Designing a nanobody against an XRE family transcriptional regulator

A tyrosine on a strand of this XRE family transcriptional regulator sits beside a helix bearing methionine, isoleucine and leucine. Together they offer a hydrophobic surface to the binder, a nanobody. All structures and binding outcomes here come from computer prediction, and none has been measured in a laboratory.

Target sequence: MSNPNQVLTYYLITYHYYKKGVFAQAGYQQVALSQRMKPYSTKKIMAAIADHLGVDADTLLPINIQELGSYPRAMIEDLKEQAEALTVTL

Starting nanobody: EVQLVESGGGLVQPGRSLTLSCAASGFTISTSVMGWYRQAPGKQRELVAAISSRGTYYADSVKGRFTISRDNAKNSIYLQMNSLRPEDTALYYCAALDLGSRNWGFYWGQGTQVTVSS

The predicted pose of the binder on its target:
């Protein structure tokens, strides 16, 4: 079992999805990182979102990235009834 | 409209105490993760303490000295800071992560300054 007191930094990622180069829909995904996002983290985060959605990463365009704060993972996991964050190892 | 308003900061001598308050409006804190962050000049913002319906968390640097608490009736959280040290000097922010929405609402206030100096 993961360390429940591990502090993760949470982000809300807003993205656009394109089918064959044409805008299909907008979406969002909460993402949890073991460290604060670095300038080069966006590619890895979007790859994880693409894998989660079952699409190629080049079909997704990040529109906005909002930091939601850092919290022990147990606090979020115990209250996550509305959505689940993807944990991304950088 | 969501607001978080911090108060209680000030200048104090090492070893003294302060209590910070954060009044929330526009949402109910009982279903949120609430926390205190601090940012000293030249440093990254760090989580000091957090509270939810499931428990509390403290950074190692403040365990045993700081206590976070919540008053659902007043829709407020507090940070009791005892045995203050110069390294506790920072701008302290109240923050909320409201997990009741699908995109998780996040809010924070403008901060209250705590300065610990002889």
């Amino acid at each position: 079992m993961s360390n429940p007191n591990q502090v993760l930094t949470y982000y809300l990622i807003t993205y656009h999805y394109y089918k064959k180069g044409v805008f299909a829909q907008a979406g969002y995904q909460q993402v949890a990182l073991s460290q604060r996002m670095k300038p080069y983290s966006t590619k890895k985060i979007m790859a994880a979102i693409a894998d989660h959605l079952g699409v190629d990463a080049d079909t997704l365009l990040p529109i906005n990235i909002q930091e939601l704060g850092s919290y022990p993972r147990a606090m979020i996991e115990d209250l996550k009834e509305q959505a689940e964050a993807l944990t991304v190892t950088l | 409209e969501v607001q978080l308003v911090e108060s209680g900061g000030g200048l104090v001598q090492p070893g003294r105490s302060l209590t910070l308050s954060c009044a929330a409006s526009g949402f109910t804190i009982s279903t949120s993760v609430m926390g205190w962050y601090r940012q000293a000049p030249g440093k990254q913002r760090e989580l000091v303490a957090a509270i939810s319906s499931r428990g509390t968390y403290y950074a190692d640097s403040v365990k045993g000295r700081f206590t976070i608490s919540r008053d659902n009736a007043k829709n407020s959280i507090y940070l009791q800071m005892n045995s203050l040290r110069p390294e506790d000097t920072a701008l302290y922010y109240c923050a909320a992560l409201d997990l009741g929405s699908r995109n998780w609402g996040f809010y924070w206030g403008q901060g209250t300054q705590v300065t610990v100096s002889s």

Numbering runs sequentially along each chain, not by an antibody scheme. In the starting design, which is the first lead, binder Val33, Ala50, Leu97 and Leu99 cover the patch formed by target Tyr71, Met75, Ile76 and Leu79. Binder Trp104, in the third binding loop (CDR3), lies between the target's strands and helix.

1. Q: What do S52I and Y57T in CDR2 do together with L97I in CDR3? A: Predicted affinity decreases. In the current lead, binder Tyr57 rests against target Val7 and Pro72, Leu97 meets target Leu68 and Tyr71, and Ser52 only grazes the helix. The variant cannot be placed reliably on the target. Losing the ring or reshaping the leucine may spoil the fit, but the effects cannot be separated.

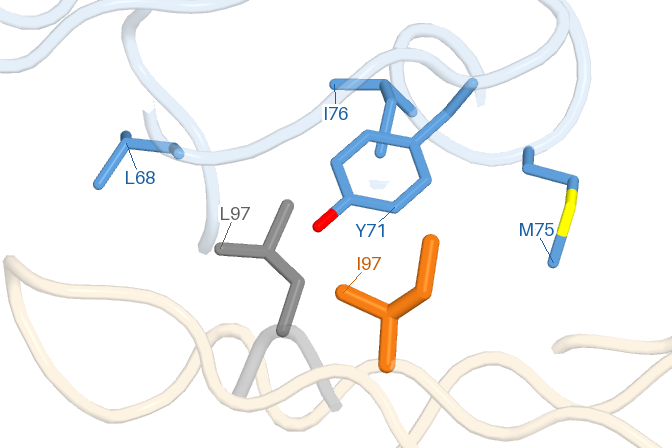
L97I, with the old side chain in gray, the new one in orange, and target Leu68, Tyr71, Met75 and Ile76 in blue. Here and below, any dashes link polar atoms that lie close in one sampled model; the text goes by what most predictions agree on, which may be fewer bonds.

2. Q: How does L97Y fare alone? A: It underperforms the current lead in silico, and no dependable binding geometry emerges. Leucine's compact nonpolar side chain plausibly fits against target Leu68 and Tyr71 in a way that a longer, rigid ring with a hydroxyl cannot.

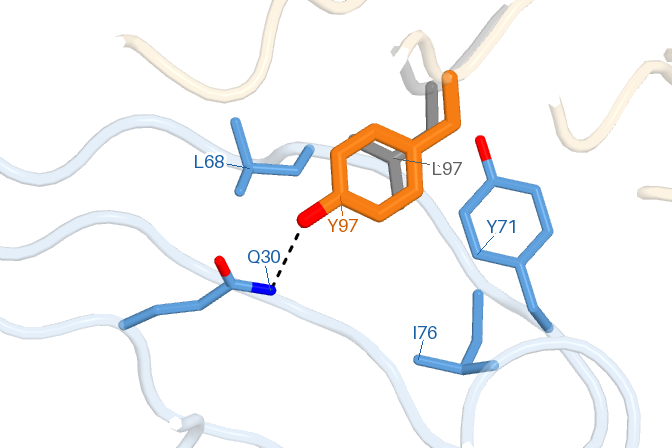
L97Y beside target Gln30, Leu68, Tyr71 and Ile76.

3. Q: What follows from V33A in CDR1 with S101Y and W104S in CDR3? A: Predicted affinity falls. Binder Trp104 normally reaches target Tyr10, Gln30, Leu68, Ile76, Lys80, Ala83 and Ala85, while Val33 covers target Tyr71 and Met75, and Ser101 is peripheral. The new contacts are uncertain, but serine and alanine probably leave much of that surface uncovered.

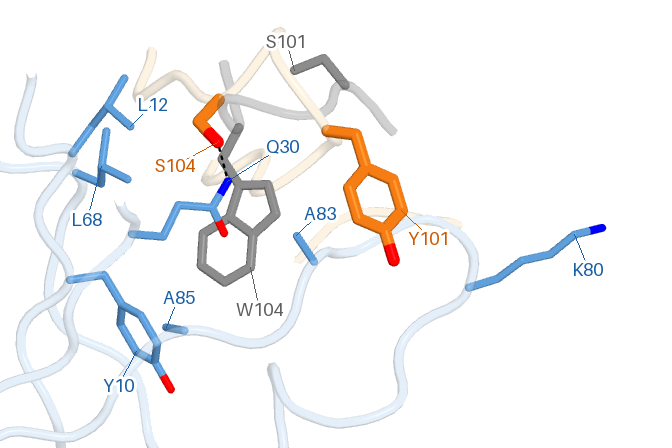
W104S and S101Y among target Tyr10, Gln30, Leu68 and Lys80.

4. Q: What if R54F in CDR2 accompanies L97Y and R102K in CDR3? A: The variant underperforms in silico, with no trustworthy placement. It replaces binder Arg54, which lies along target Asp78 and Leu79, and Arg102, which hydrogen-bonds to target Tyr28. Removing a positive charge near an aspartate could be costly, although L97Y is already unfavorable alone.

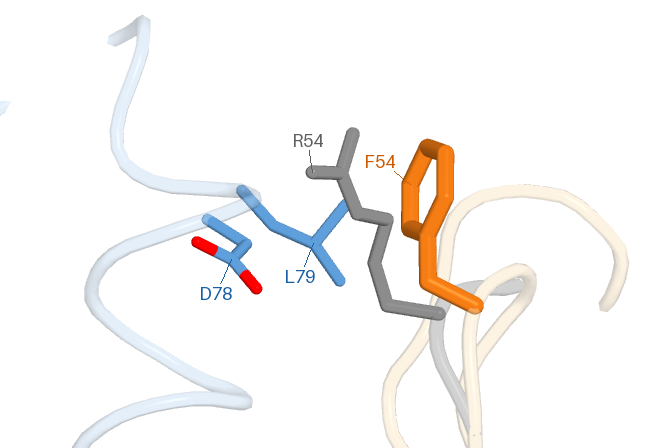
R54F near target Asp78 and Leu79, with the variant laid onto the earlier design's pose.

5. Q: How does F106R in CDR3 compare with the current lead? A: Predicted affinity is essentially unchanged, and the mutation is not kept. Binder Phe106 leans on target Leu68 and Gly69, whereas arginine hydrogen-bonds to target Tyr71. Losses elsewhere may offset that bond: binder Tyr37 and Arg102 give up their hydrogen bonds to the target's Ser70 backbone and Tyr28, respectively, and binder Tyr57 leaves target Val7.

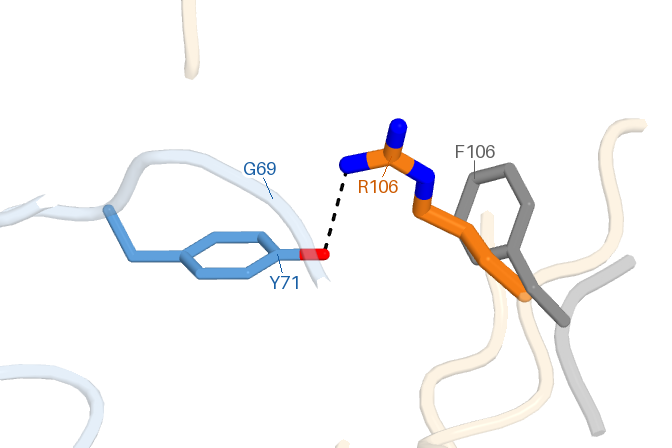
F106R beside target Gly69 and Tyr71, with the old binder laid onto the new pose.

6. Q: What is the effect of L99Y in CDR3? A: It lowers predicted affinity. Binder Leu99 nestles against Ile76 and Leu79 on the target helix, a natural pairing of aliphatic side chains. The variant has no clear docking arrangement, perhaps because tyrosine is too bulky or polar for this spot.

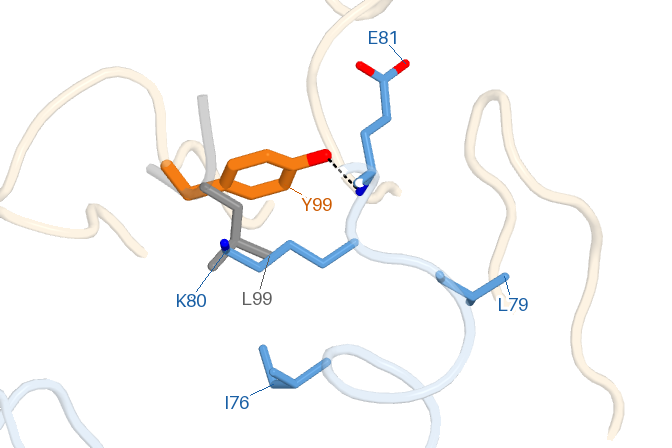
L99Y alongside target Ile76, Leu79, Lys80 and Glu81.

7. Q: And L97G, in the same loop? A: This variant underperforms in silico, and its position on the target is unresolved. Glycine has no side chain to take over leucine's contact with target Leu68 and Tyr71, and it may loosen the loop. Taken with L97Y, this suggests a preference for a particular size and shape.

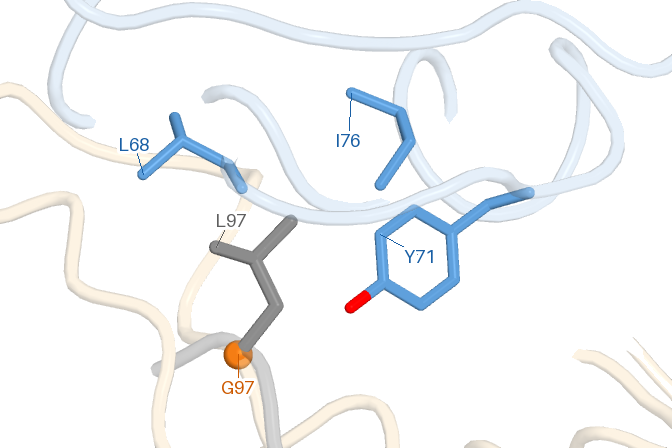
L97G near target Leu68, Tyr71 and Ile76, with the variant laid onto the earlier design's pose.

8. Q: What does V33I in CDR1 do? A: Predicted affinity increases, and this variant becomes the current lead. Isoleucine retains valine's contacts with target Tyr71 and Met75 and extends to Ile76 and Leu79, so its extra carbon appears to fill spare hydrophobic space. Binder Leu99 shifts from target Ile76 to Lys80, bonding to it through its own backbone, and binder Trp104 gains a hydrogen bond to target Glu84.

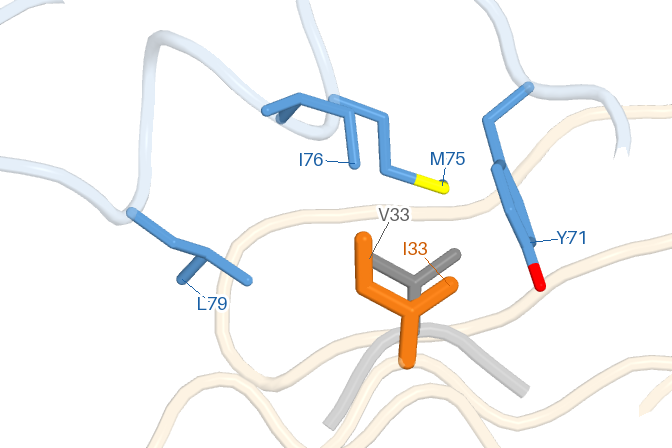
V33I with target Tyr71, Met75, Ile76 and Leu79.

9. Q: How does I51H in CDR2 combine with L97I and L99F in CDR3? A: The combination lowers predicted affinity and yields no reliable complex. Binder Ile51 only skims target Met75, but Leu97 contacts target Tyr71, and Leu99 contacts target Leu79 and Lys80. Both leucine replacements stay hydrophobic, so shape may matter, though histidine could also disturb the nanobody itself.

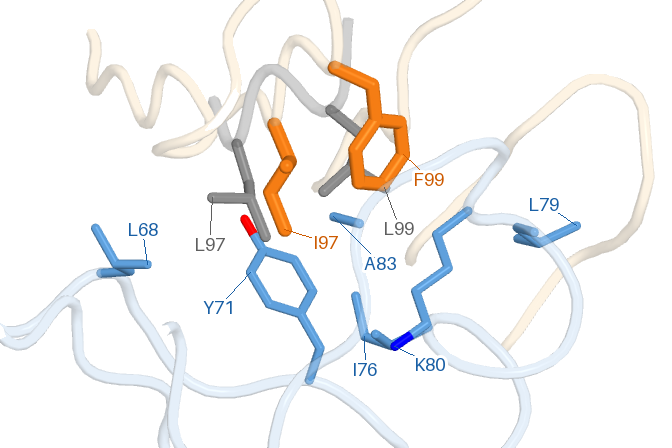
L99F and L97I near target Leu68, Tyr71, Leu79 and Lys80.

10. Q: What comes of L97G, R102Y and W104Y, all in CDR3? A: Predicted affinity decreases sharply, and the binding mode becomes uncertain. The mutations remove the leucine against target Tyr71, the arginine against target Tyr28 and the tryptophan bonded to target Glu84. Tyrosine may be unable to span the space that tryptophan fills, and L97G is unfavorable even alone.

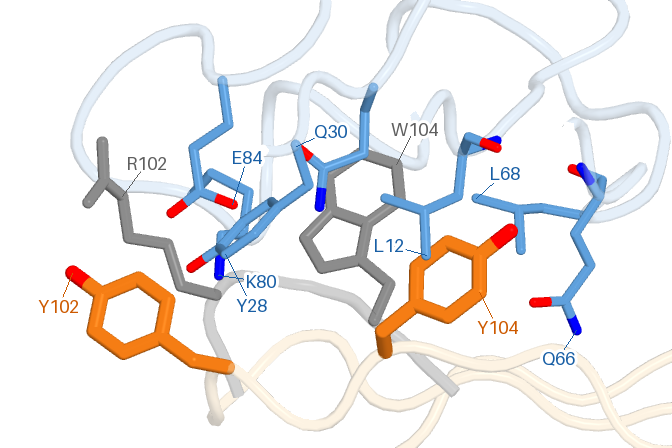
W104Y and R102Y near target Tyr28, Gln30, Leu68 and Glu84, with the variant laid onto the earlier design's pose.

11. Q: What about G100A, R102G, N103R and F106Q, also in CDR3? A: The variant outperforms the current lead in silico and replaces it. Binder Gln106 keeps phenylalanine's contact with target Leu68 and hydrogen-bonds to target Tyr71, while binder Tyr37 loses its bond to that tyrosine. Gly102 gives up contact with target Tyr28 but preserves the backbone bond to target Gln30. Binder Arg103 stays against Tyr28 and adds its own backbone bond to Gln30, and Ala100 makes no lasting contact. The new polar pairings may help, but no mutation can take sole credit.

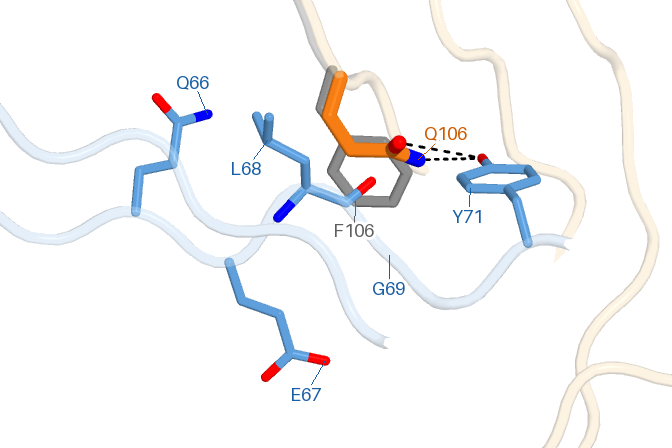
F106Q beside target Leu68, Gly69 and Tyr71.

12. Q: Where do I51D, R54H and G55W in CDR2, plus L99V in CDR3, take the design? A: It underperforms by a wide margin in silico and cannot be positioned with confidence. In the current lead, binder Arg54 bonds to the backbone of target Asp78, and Leu99 touches target Leu79. Shorter replacements may not reach. Binder positions 51 and 55 hardly meet the target, so charge or bulk there might instead distort CDR2.

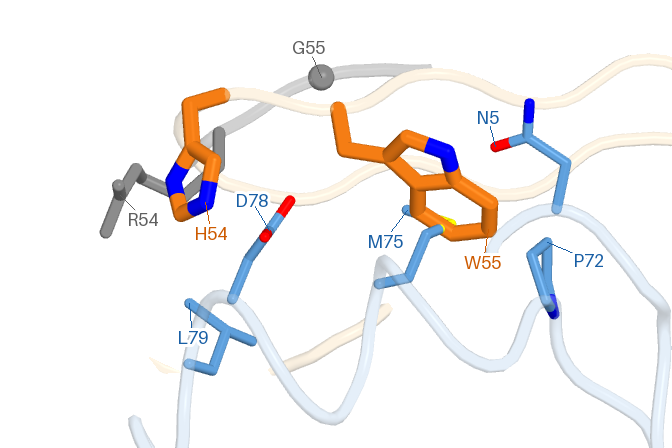
G55W and R54H near target Met75, Asp78 and Leu79, with the variant laid onto the earlier design's pose.

13. Q: What happens with S32A in CDR1 and S101G and G105T in CDR3? A: Predicted affinity rises, and all three mutations pass into the current lead. None of these positions holds a steady target contact beforehand, and afterward only Gly101 brushes target Lys80 and Glu84. Binder Trp104 settles against Glu84, while Arg103 loses its backbone bond to target Gln30. The contacts do not readily explain the gain, which may reflect loop shape.

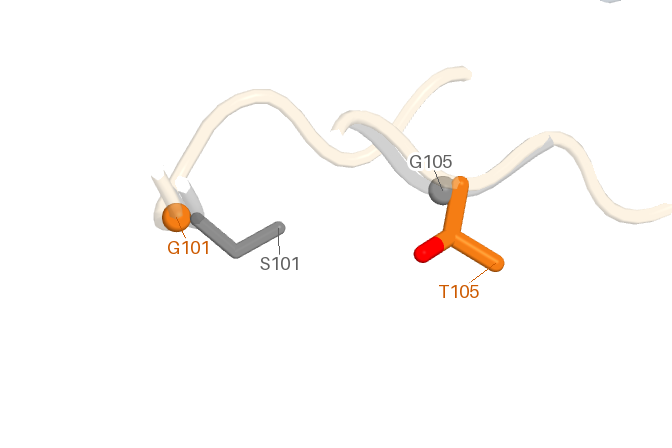
S101G and G105T, with no target residue close enough to be drawn.

14. Q: How do I51H and S52N in CDR2 fare with L97K in CDR3? A: Predicted affinity drops steeply, leaving no credible docking geometry. Binder Ile51 and Ser52 make only glancing contact with the helix, whereas Leu97 sits against target Tyr71. Placing a charged lysine in that hydrophobic patch is a plausible cause, though it is not tested alone.

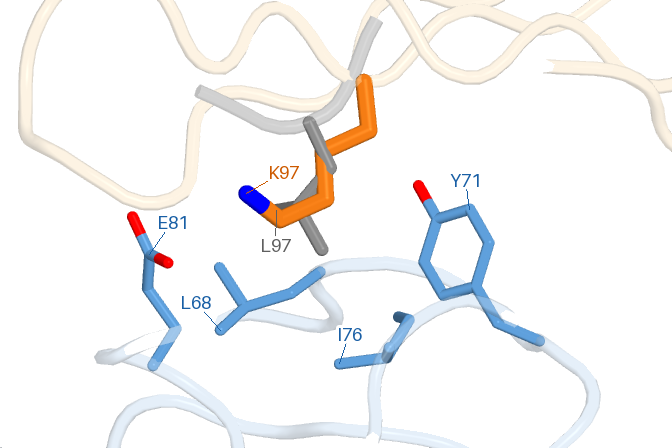
L97K with target Leu68, Tyr71, Ile76 and Glu81.

15. Q: What results from I33M, S53W, W104L and Q106I, spread over all three loops? A: The variant greatly underperforms in silico, and its contacts cannot be assigned. Leucine cannot reproduce binder Trp104's side-chain hydrogen bonding or broad surface, and isoleucine lacks the amide with which Gln106 can bond to target Tyr71. Methionine may also fit the hydrophobic patch differently from Ile33, while tryptophan adds bulk where binder Ser53 just reaches target Leu79.

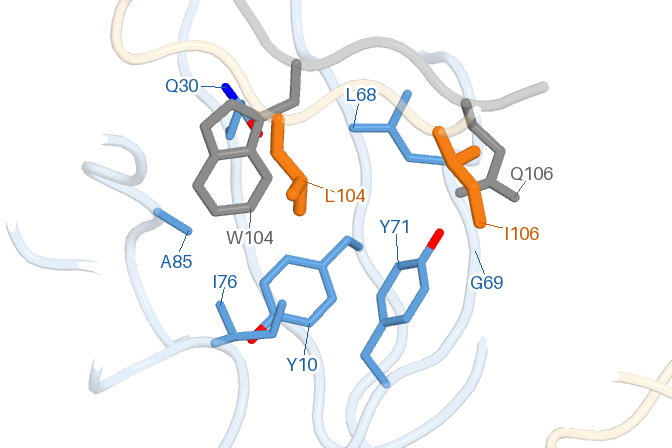
W104L and Q106I among target Tyr10, Gln30, Leu68, Tyr71 and Ile76.

16. Q: What if S52N joins G102R and R103N, which restore the starting residues at those CDR3 positions? A: There is a large decrease in predicted affinity. Yet binder Asn52 gains a hydrogen bond to the backbone of target Met75, and Arg102 bonds to target Tyr28 while keeping the backbone link to Gln30. Binder Asn103 retains target Tyr28 but loses Leu12. That loss may contribute, but the contacts do not account for so large a decline.

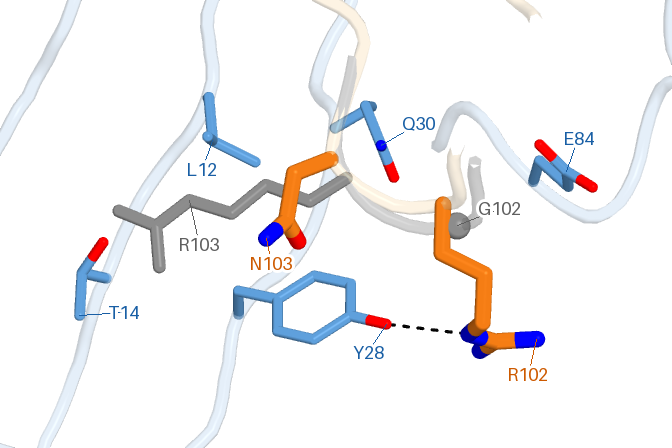
G102R and R103N near target Leu12, Tyr28 and Gln30.

17. Q: What does Y57I in CDR2 do alone? A: It falls far short of the current lead in silico. Isoleucine keeps contact with target Pro72 but trades Val7 for Met75. Binder Ile33 loses target Leu79, and binder Tyr37 loses its bond to the target's Ser70 backbone and its packing against Tyr71. New hydrogen bonds, from binder Tyr37 to target Tyr71 and from binder Ser52 to the target's Met75 backbone, do not compensate. The ring at position 57 may help seat the whole nanobody.

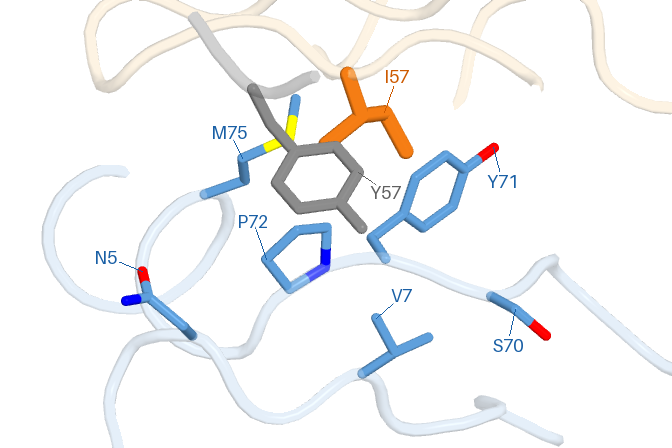
Y57I beside target Val7, Ser70, Tyr71, Pro72 and Met75.

18. Q: How does R54G in CDR2 work with L99I, R103N and W104Y in CDR3? A: Predicted affinity decreases greatly, with no convincing bound arrangement. In the current lead, binder Arg54 and Leu99 hold the target helix from Asp78 to Lys80, Arg103 covers target Leu12 and Tyr28, and Trp104 bridges strands and helix. Shrinking or reshaping them together probably weakens several supports at once.

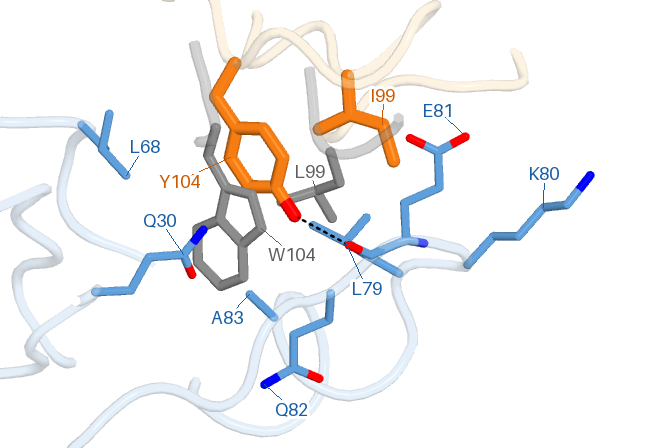
W104Y and L99I near target Gln30, Leu68, Leu79 and Lys80.

The best design overall is variant 13, which carries S32A, V33I, G100A, S101G, R102G, N103R, G105T and F106Q. It far outperforms the starting nanobody in silico, although confidence in its predicted interface is moderate.

Final nanobody: EVQLVESGGGLVQPGRSLTLSCAASGFTISTAIMGWYRQAPGKQRELVAAISSRGTYYADSVKGRFTISRDNAKNSIYLQMNSLRPEDTALYYCAALDLAGGRWTQYWGQGTQVTVSS

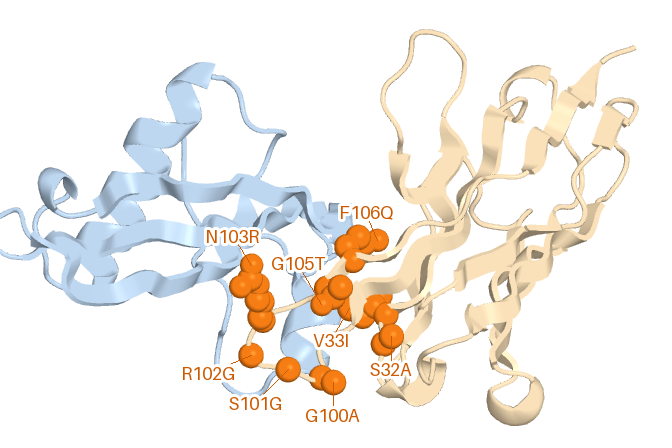
The final complex, with the target in pale blue, the binder in pale orange and side chains that differ from the start as orange spheres.

The predictions favor closely fitted aliphatic side chains over target Tyr71 and the adjoining helix: isoleucine at binder position 33 and leucines at 97 and 99. They also favor binder Tyr57 against target Val7 and Pro72. Single mutations support each of these choices.

Evidence from combined mutations points to keeping binder Trp104 between strands and helix, Arg54 beside target Asp78, and Gln106 as a hydrogen-bond partner for target Tyr71 and the Leu68 backbone. The preferred CDR3 also offers the Gly102 backbone to target Gln30 and lays the long Arg103 side chain across target Leu12 and Tyr28.

The modelled outcomes argue against tyrosine at binder position 97 or 99, glycine and probably charge at 97, and smaller residues at 57 or 104. Extra hydrogen bonds alone do not ensure higher predicted affinity, so the predictions favor adding them only where the hydrophobic fit is preserved.